Replacements in a minibinder against a Pseudoalteromonas histidine kinase domain

The target was a signal transduction histidine kinase internal region domain-containing protein from Pseudoalteromonas, possibly a single domain of it. All structures and changes in binding described here were computed, not measured.

Target sequence: MFEKNAEAPLNPHFLFNSMNAIRYMIFENQDLASDLLGKLAELIRYQLNDGVTNTSFSDDLTQLEHLLDLEALRLEERFTLTKNLSKLVSPHPLPCSVLLPLVEYVFIKKDIYSVSHNNLVISTKEAGSALVFTLNLTQSPKIKSGDLPLDNLIEQLGMGNICSATQTCDANTYTMELTFNNEY

Starting design: MSEEERRKRREYRLEMKKLSAKIDKALRKILKAFKKGGPSTAELDRLFEELMELFAEYLEVKRRQ

Modelled complex:
Amino acid sequence: MFEKNAEAPLNPHFLFNSMNAIRYMIFENQDLASDLLGKLAELIRYQLNDGVTNTSFSDDLTQLEHLLDLEALRLEERFTLTKNLSKLVSPHPLPCSVLLPLVEYVFIKKDIYSVSHNNLVISTKEAGSALVFTLNLTQSPKIKSGDLPLDNLIEQLGMGNICSATQTCDANTYTMELTFNNEY
Amino acid sequence: MSEEERRKRREYRLEMKKLSAKIDKALRKILKAFKKGGPSTAELDRLFEELMELFAEYLEVKRRQ
């Protein structure tokens, strides 16, 4: 259980707010609004398939990108997103989603909706058979302190033998690094 | 696992599958309306509310499990 008293960003409030932001965008740019609605639809479908969870790192990353594009719409100037994503040679099978729920957890615990500005950088790289995902979140005026219980969360997802995590947190920047290694 | 537990799991999966299909259909209606040059405000409100009601039901069924 990631958070007993708070819901992940993809919840009724996220859906409501995303749909309202897309509705407003229709007046400014209908093609962009249609594109963002498509991303929202894919994200909803991805999370509805409880009985079919076989996915891949590339699919999970794509869904994370959809979430981030929608958050950037909702938060406007309060959210800056940079993507340094390498092209993956292989989709890298996963038994379940891991990027999406962990990033959603980070967003809740660092309270991205209440701060003046969030600067988010996501990065991927391949090193041999290992995949590395890195998230850097810099917040103004400052980031909430403390490490997150990433090892426990990964174990709760059943991914303890597939994914490992490291993290650092200084005054303004939280960094999470996830390493996926099939050689276990 | 008992027979009763297996039956409840199957009923849950069937209910979730039906709700997921209804949500998917509601999403397709919205996407189709956008392709036709955008829905009226009234039509978008109706489609939006339908989706929100289905999603709320989906989450409630999931919470009960």
């Amino acid at each position: 259980m990631f958070e007993k008293n708070a819901e992940a960003p993809l919840n009724p409030h996220f859906l409501f707010n995303s749909m309202n932001a897309i509705r407003y965008m229709i007046f400014e740019n209908q093609d962009l609004a249609s594109d963002l609605l498509g991303k929202l639809a894919e994200l909803i479908r991805y999370q509805l398939n409880d009985g079919v969870t076989n996915t891949s790192f590339s699919d999970d990353l794509t869904q994370l990108e959809h979430l981030l594009d929608l958050e950037a719409l909702r938060l406007e100037e309060r959210f800056t997103l940079t993507k340094n994503l390498s092209k993956l040679v292989s989709p890298h099978p996963l038994p379940c989603s891991v990027l999406l729920p962990l990033v959603e957890y980070v967003f809740i615990k660092k309270d991205i909706y209440s701060v003046s500005h969030n600067n988010l950088v996501i990065s991927t790289k391949e090193a041999g058979s290992a995949l590395v995902f890195t998230l850097n979140l810099t917040q103004s005026p400052k980031i909430k302190s403390g490490d997150l219980p990433l090892d426990n969360l990964i174990e709760q997802l059943g991914m303890g033998n597939i994914c490992s995590a490291t993290q650092t947190c200084d005054a303004n920047t939280y960094t999470m690094e996830l390493t996926f290694n099939n050689e276990y | 696992m008992s027979e009763e537990e297996r039956r409840k799991r199957r009923e849950y999966r069937l209910e979730m599958k039906k709700l997921s299909a209804k949500i998917d259909k509601a999403l397709r209606k919205i996407l189709k309306a956008f392709k036709k040059g955008g829905p009226s405000t009234a039509e978008l409100d109706r489609l939006f509310e339908e989706l929100m009601e289905l999603f709320a039901e989906y989450l409630e069924v999931k919470r009960r499990q």

The 65-residue binder laid two helices against a mostly helical site. On its first helix, Ile23, Leu27, Ile30, Leu31 and Phe34 covered target Ile26, Leu37, Ala41, Ile44 and Leu48, while Asp24 formed a salt bridge with target Arg45. On the second, Phe48, Met52, Phe55 and Leu59 lay along the target's surface from Met19 to Pro12. Binder Asp45 paired with target Arg23, and binder Tyr58 hydrogen-bonded to the backbone of target Leu48. Each mutant was compared with the parent sequence, meaning the best design up to that point.

Mutant 1. Met52Leu/Tyr58Ile/Lys62Arg was predicted to destabilize the complex severely, and the parent sequence was kept. In the second helix, Met52 had rested against target Pro12, Leu15 and Phe16, Tyr58 had engaged target Leu48, and Lys62 had no steady partner. The mutant could not be placed reliably on the target. Isoleucine cannot make tyrosine's side-chain hydrogen bond, a possible cause, but no replacement was tested separately.

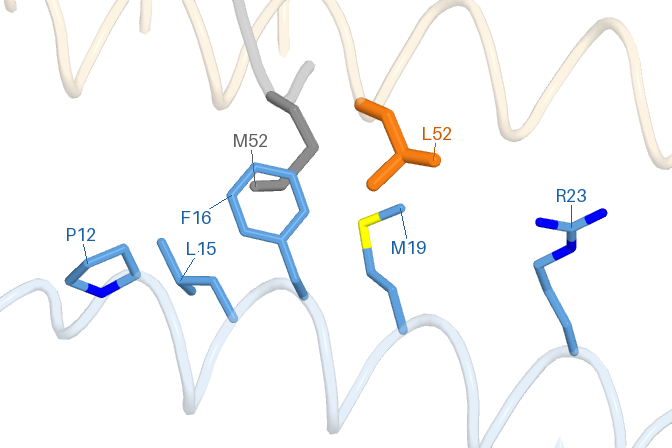
Met52Leu near target Pro12, Leu15, Phe16, Met19 and Arg23, with the old side chain gray, the new one orange and target residues blue. Dashes in these pictures mark polar contacts in a single prediction; some don't hold up in repeat predictions, and the text doesn't count them.

Mutant 2. Met52Val left predicted affinity essentially unchanged and was not retained. The shorter valine still reached target Leu15 and Phe16 but not Pro12, which binder Ala56 now touched. Binder Phe48 and Phe55 also picked up contacts, so neighbors may have compensated for the smaller side chain.

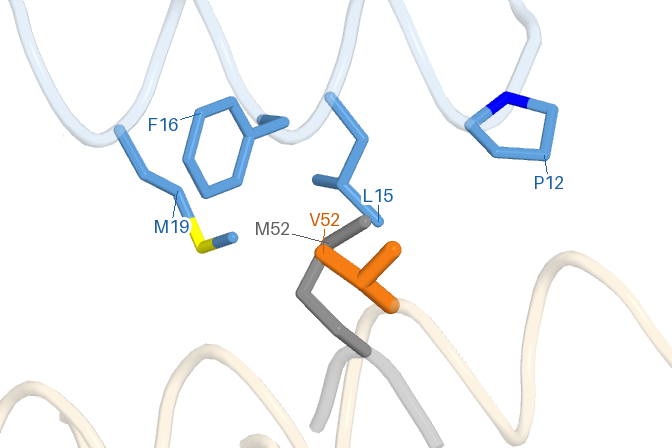
Met52Val beside target Pro12, Leu15, Phe16 and Met19.

Mutant 3. With Leu31Glu/Thr41Phe/Lys62Trp the modelled interface improved, and this became the parent sequence. Glu31 exchanged leucine's contact with target Leu37 for a salt bridge to target Arg45. Two second-helix positions that had lacked steady partners acquired them: Phe41 met target Arg23 and Phe27, and Trp62 lay against the target loop at Lys4, Glu7, Ala8 and Pro9. Both the charge pairing and the added aromatic surface could have helped, but their shares were not separated.

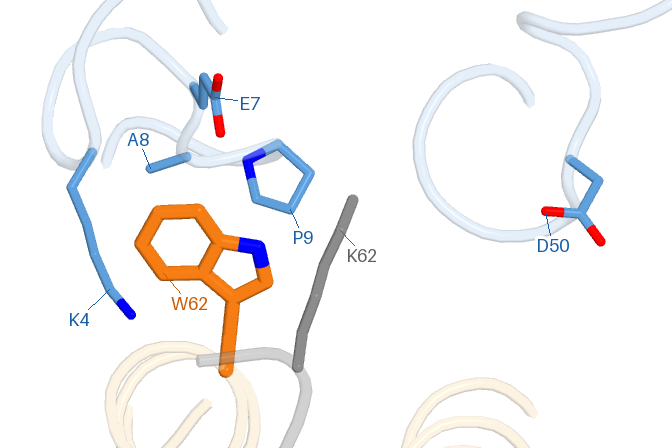
Lys62Trp with target Lys4, Glu7, Ala8, Pro9 and Asp50.

Mutant 4. Gln65Arg made no appreciable difference to predicted binding, so glutamine stayed. This C-terminal residue had formed a backbone hydrogen bond with target Lys4, whereas arginine made no lasting contact. The bond apparently mattered little, as might be expected at a mobile chain end.

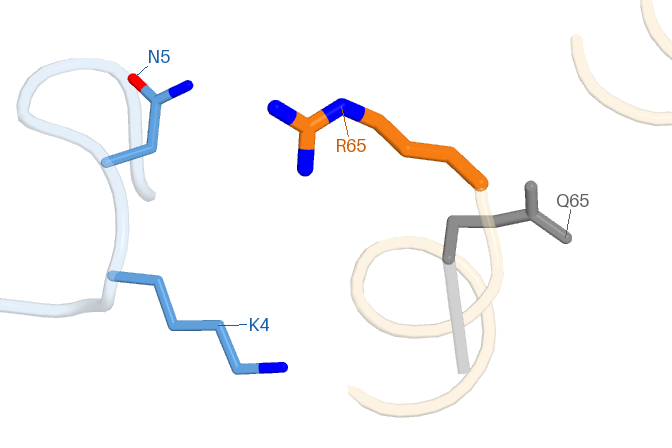
Gln65Arg near target Lys4 and Asn5.

Mutant 5. Predicted affinity decreased sharply with Leu27Met, which was dropped. Leu27, on the first helix, had nestled against target Ala41, Ile44 and Arg45; with methionine, no dependable binding arrangement emerged. Since both residues are hydrophobic, the site probably favors leucine's compact, branched shape over a longer, flexible chain.

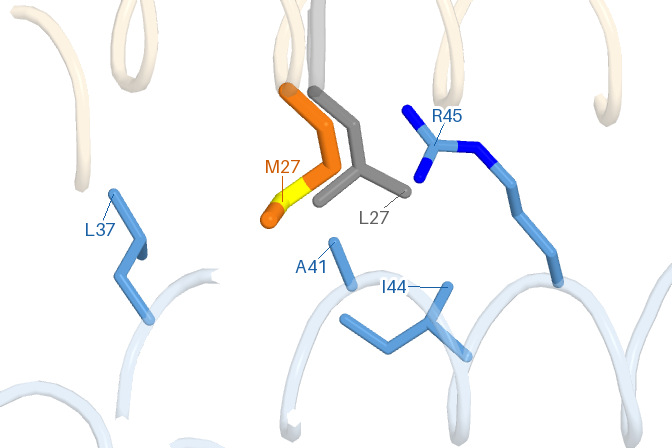
Leu27Met among target Leu37, Ala41, Ile44 and Arg45.

Mutant 6. Ser20Leu/Phe34Ile/Leu59Trp was predicted to impair binding and was set aside. Leu20 leaned on target Leu48, which serine had only grazed, and Trp59 added target Pro9 to the existing Pro12 contact. Ile34 kept target Ile26, Ser34 and Leu37 and made a backbone hydrogen bond to target Gln30, but lost target Ala33. Binder Leu27 also lost target Arg45. Removing the Phe34 ring may have outweighed the gains, although any of the replacements could have been responsible.

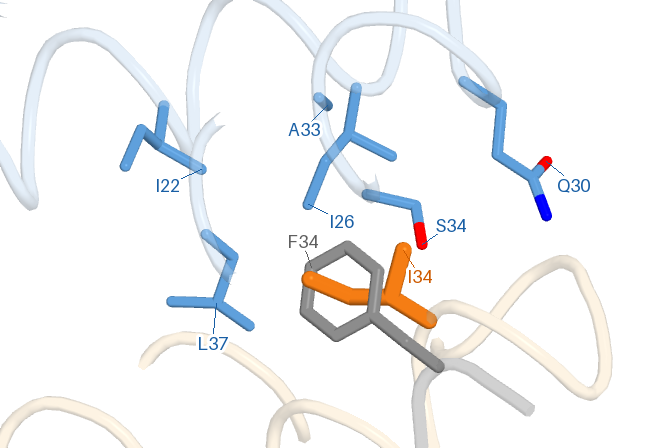
Phe34Ile with target Ile22, Ile26, Gln30, Ala33, Ser34 and Leu37.

Mutant 7. Tyr58Glu was predicted to destabilize the complex greatly, leaving the parent sequence in place. The tyrosine ring had sat against target Pro9 and Leu48, and the glutamate mutant had no convincing placement. A charged carboxylate is probably a poor substitute for a ring between these nonpolar residues.

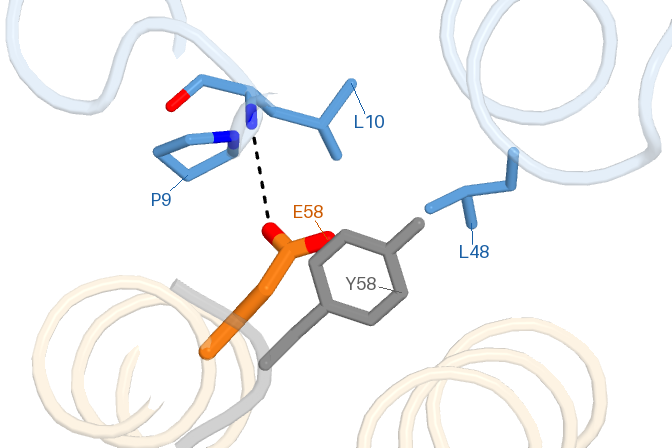
Tyr58Glu near target Pro9, Leu10 and Leu48.

Mutant 8. Met52Trp increased predicted affinity and was carried forward. In this parent, methionine touched target Leu15, Phe16 and Met19; tryptophan kept these and also reached target Pro12. Binder Phe55 gained target Leu48, and binder Tyr58 regained its hydrogen bond to that residue's backbone. Taken with the neutral valine result, this suggested a patch that tolerates a small hydrophobic residue but is covered better by a broad ring.

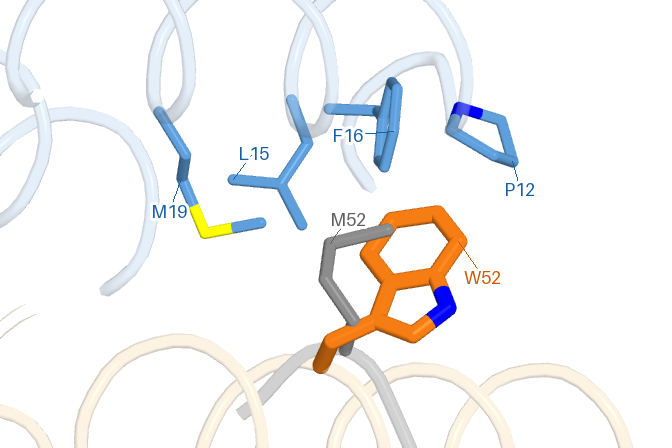
Met52Trp against target Pro12, Leu15, Phe16 and Met19.

Mutant 9. Phe55Leu/Leu59Glu was predicted to stabilize the complex and became the parent sequence. Phe55 had contacted target Leu10, Leu15 and Leu48, whereas Leu55 contacted target Ile44. Glu59 only brushed target Pro9 and Pro12, where leucine had sat closely, and binder Ser20 lost a hydrogen bond to the target Leu48 backbone. These mostly reduced contacts did not explain the gain, and neither replacement could be credited alone.

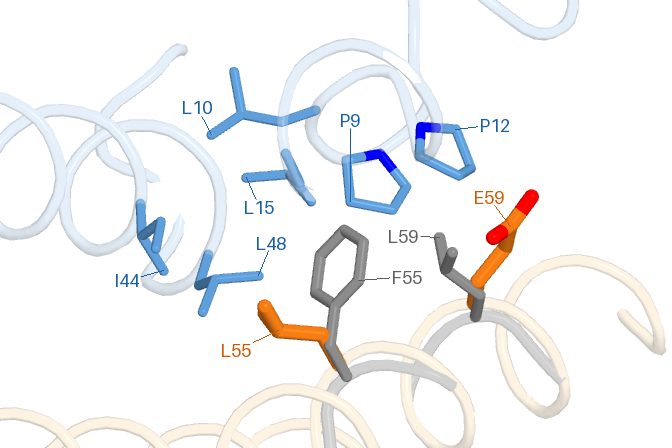
Phe55Leu/Leu59Glu with target Pro9, Leu10, Pro12, Leu15, Ile44 and Leu48.

Mutant 10. Arg28Asn/Lys36Ala/Ala56Leu was predicted to improve binding, and all three were carried forward. On the first helix, Arg28 had been close to the like-charged target Arg45 while hardly touching it; Asn28 formed a hydrogen bond with it. Positions 36 and 56 had no steady target contact before or after. Trading repulsion for a hydrogen bond was the most plausible reason, though indirect effects of the other replacements were not excluded.

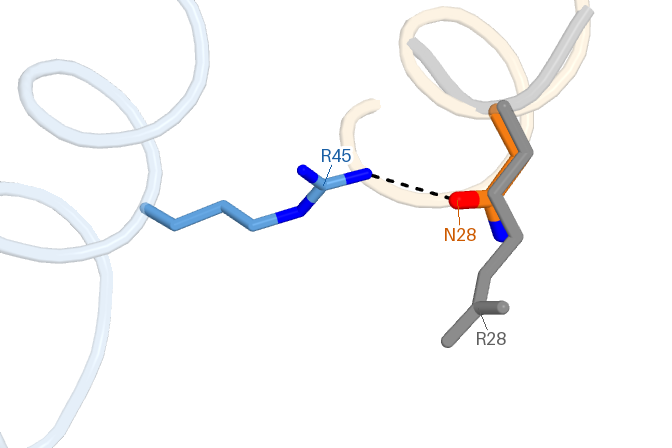
Arg28Asn beside target Arg45.

Mutant 11. The modelled interface deteriorated greatly with Pro39Ile/Tyr58Trp, and the pair was discarded. Pro39, in the loop between the binder's helices, had lightly touched target Ile26 and Gln30; isoleucine held neither contact. Trp58 kept target Pro9 and Leu48 and added Leu10, while binder Phe41 lost target Arg23. An altered loop or the bulkier ring might have shifted the binder.

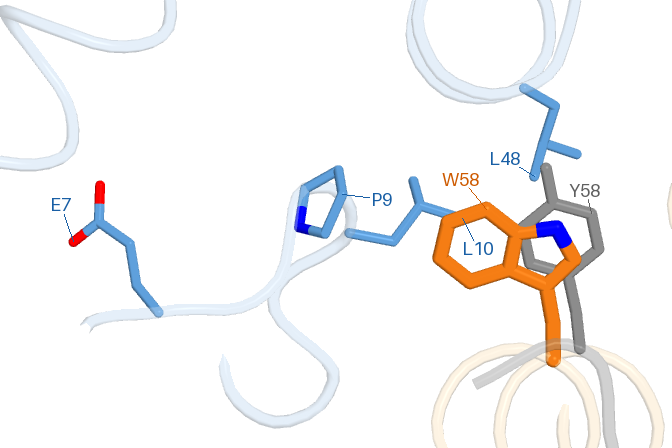
Tyr58Trp with target Glu7, Pro9, Leu10 and Leu48.

Mutant 12. Pro39Ile alone decreased predicted affinity and was not kept. Isoleucine again had no steady partner. Binder Phe34 gained target Ile22, but binder Phe48 lost target Leu37 and binder Gln65 lost its bond to target Lys4. Proline's rigidity may help set the turn between the helices. The loss was smaller than in mutant 11, suggesting that Tyr58Trp had added to the damage there.

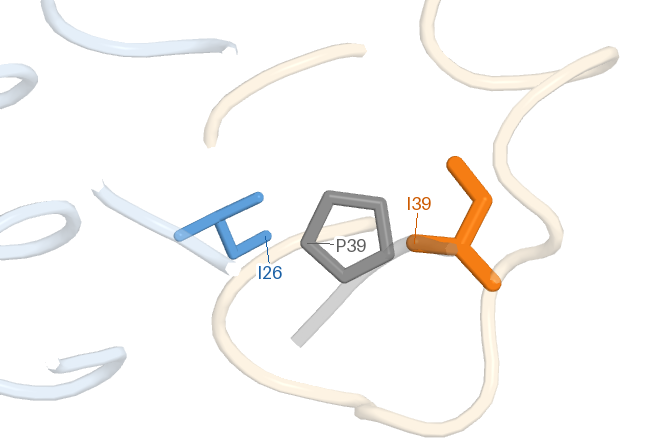
Pro39Ile near target Ile26.

Mutant 13. Phe34Val/Tyr58Trp was predicted to impair binding, so the parent sequence stood. Like isoleucine earlier, Val34 lost target Ala33 and made a backbone hydrogen bond to target Gln30. Trp58 again added target Leu10. Binder Glu31 gained target Leu37, but binder Phe41 lost target Arg23, and binder Phe48 lost target Ile22 and Leu37. The result fitted a preference for the original rings at both positions without isolating either.

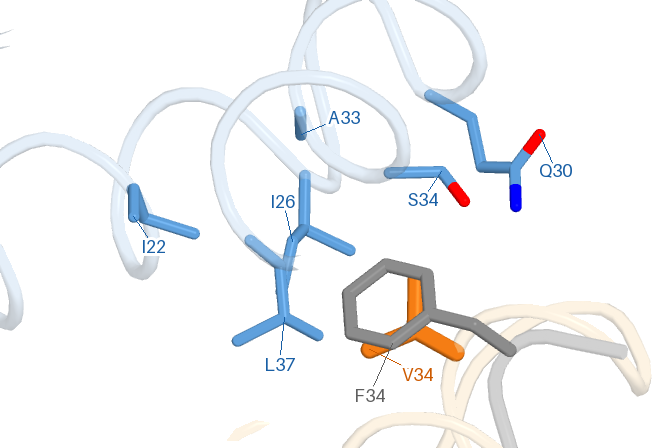
Phe34Val with target Ile22, Ile26, Gln30, Ala33, Ser34 and Leu37.

Mutant 14. With Lys8Arg/Ser20Ala, predicted affinity stayed about level, and neither replacement was adopted. Position 8 had no steady target contact in either form. Ser20 hydrogen-bonded to the target Leu48 backbone in this parent, while alanine merely grazed that residue. The bond had come and gone between models and seemed dispensable.

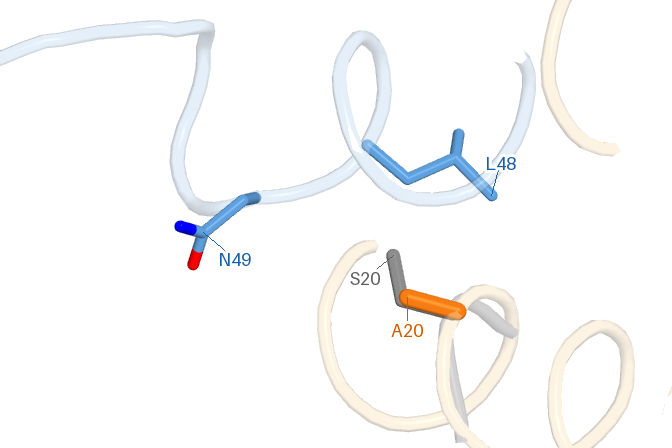
Ser20Ala near target Leu48 and Asn49.

Mutant 15. Arg13Leu/Leu51Lys was predicted to destabilize the complex severely and was dropped. Arg13, on the first helix, had no steady target contact, whereas Leu51, on the second, rested against target Met19. The mutant could not be positioned with confidence. Placing a charge in that hydrophobic contact was the likelier cause, although Arg13Leu might have affected the binder's own fold.

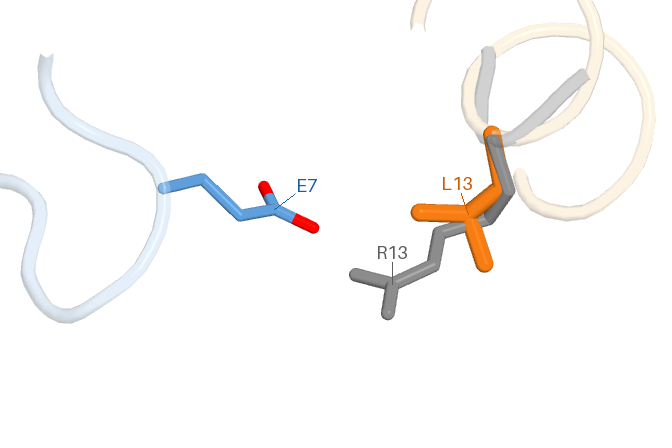
Arg13Leu near target Glu7, with the mutant superimposed on the parent's pose.

The best design overall was mutant 10, which accumulated Arg28Asn/Leu31Glu/Lys36Ala/Thr41Phe/Met52Trp/Phe55Leu/Ala56Leu/Leu59Glu/Lys62Trp. It was predicted to bind far better than the starting design, with a confidently modelled interface.

Final design: MSEEERRKRREYRLEMKKLSAKIDKALNKIEKAFKAGGPSFAELDRLFEELWELLLEYEEVWRRQ

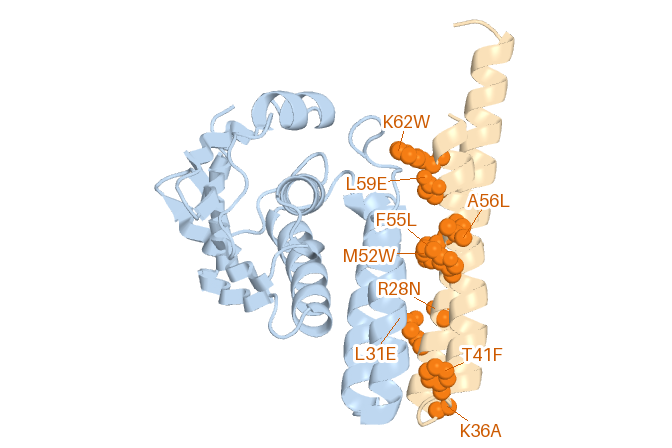
The whole final complex, with the target pale blue, the binder pale orange and side chains that differ from the start as orange spheres.

For this target, the predictions favor a hydrophobic core bordered by partners for its arginines. The clearest preferences in the binder are leucine at 27 against target Ala41 and Ile44, tryptophan at 52 over target Pro12, Leu15, Phe16 and Met19, tyrosine at 58 between target Pro9 and Leu48, and proline at 39 in the turn. Binder Ile23, Ile30, Phe34, Leu44, Phe48, Leu51 and Leu55 complete the nonpolar face.

Target Arg45 appears to suit acidic or neutral polar partners, supplied by binder Asp24, Asn28 and Glu31, while target Arg23 pairs with binder Asp45. Aromatic residues at binder positions 41 and 62 extend the interface to target Phe27 and the target's N-terminal loop, though their support comes from a combined mutant.

The predictions argue against methionine at binder position 27, isoleucine at 39 and glutamate at 58. Less directly, they disfavor tryptophan at 58, smaller branched residues at 34, lysine at 51 and a positive charge facing target Arg45.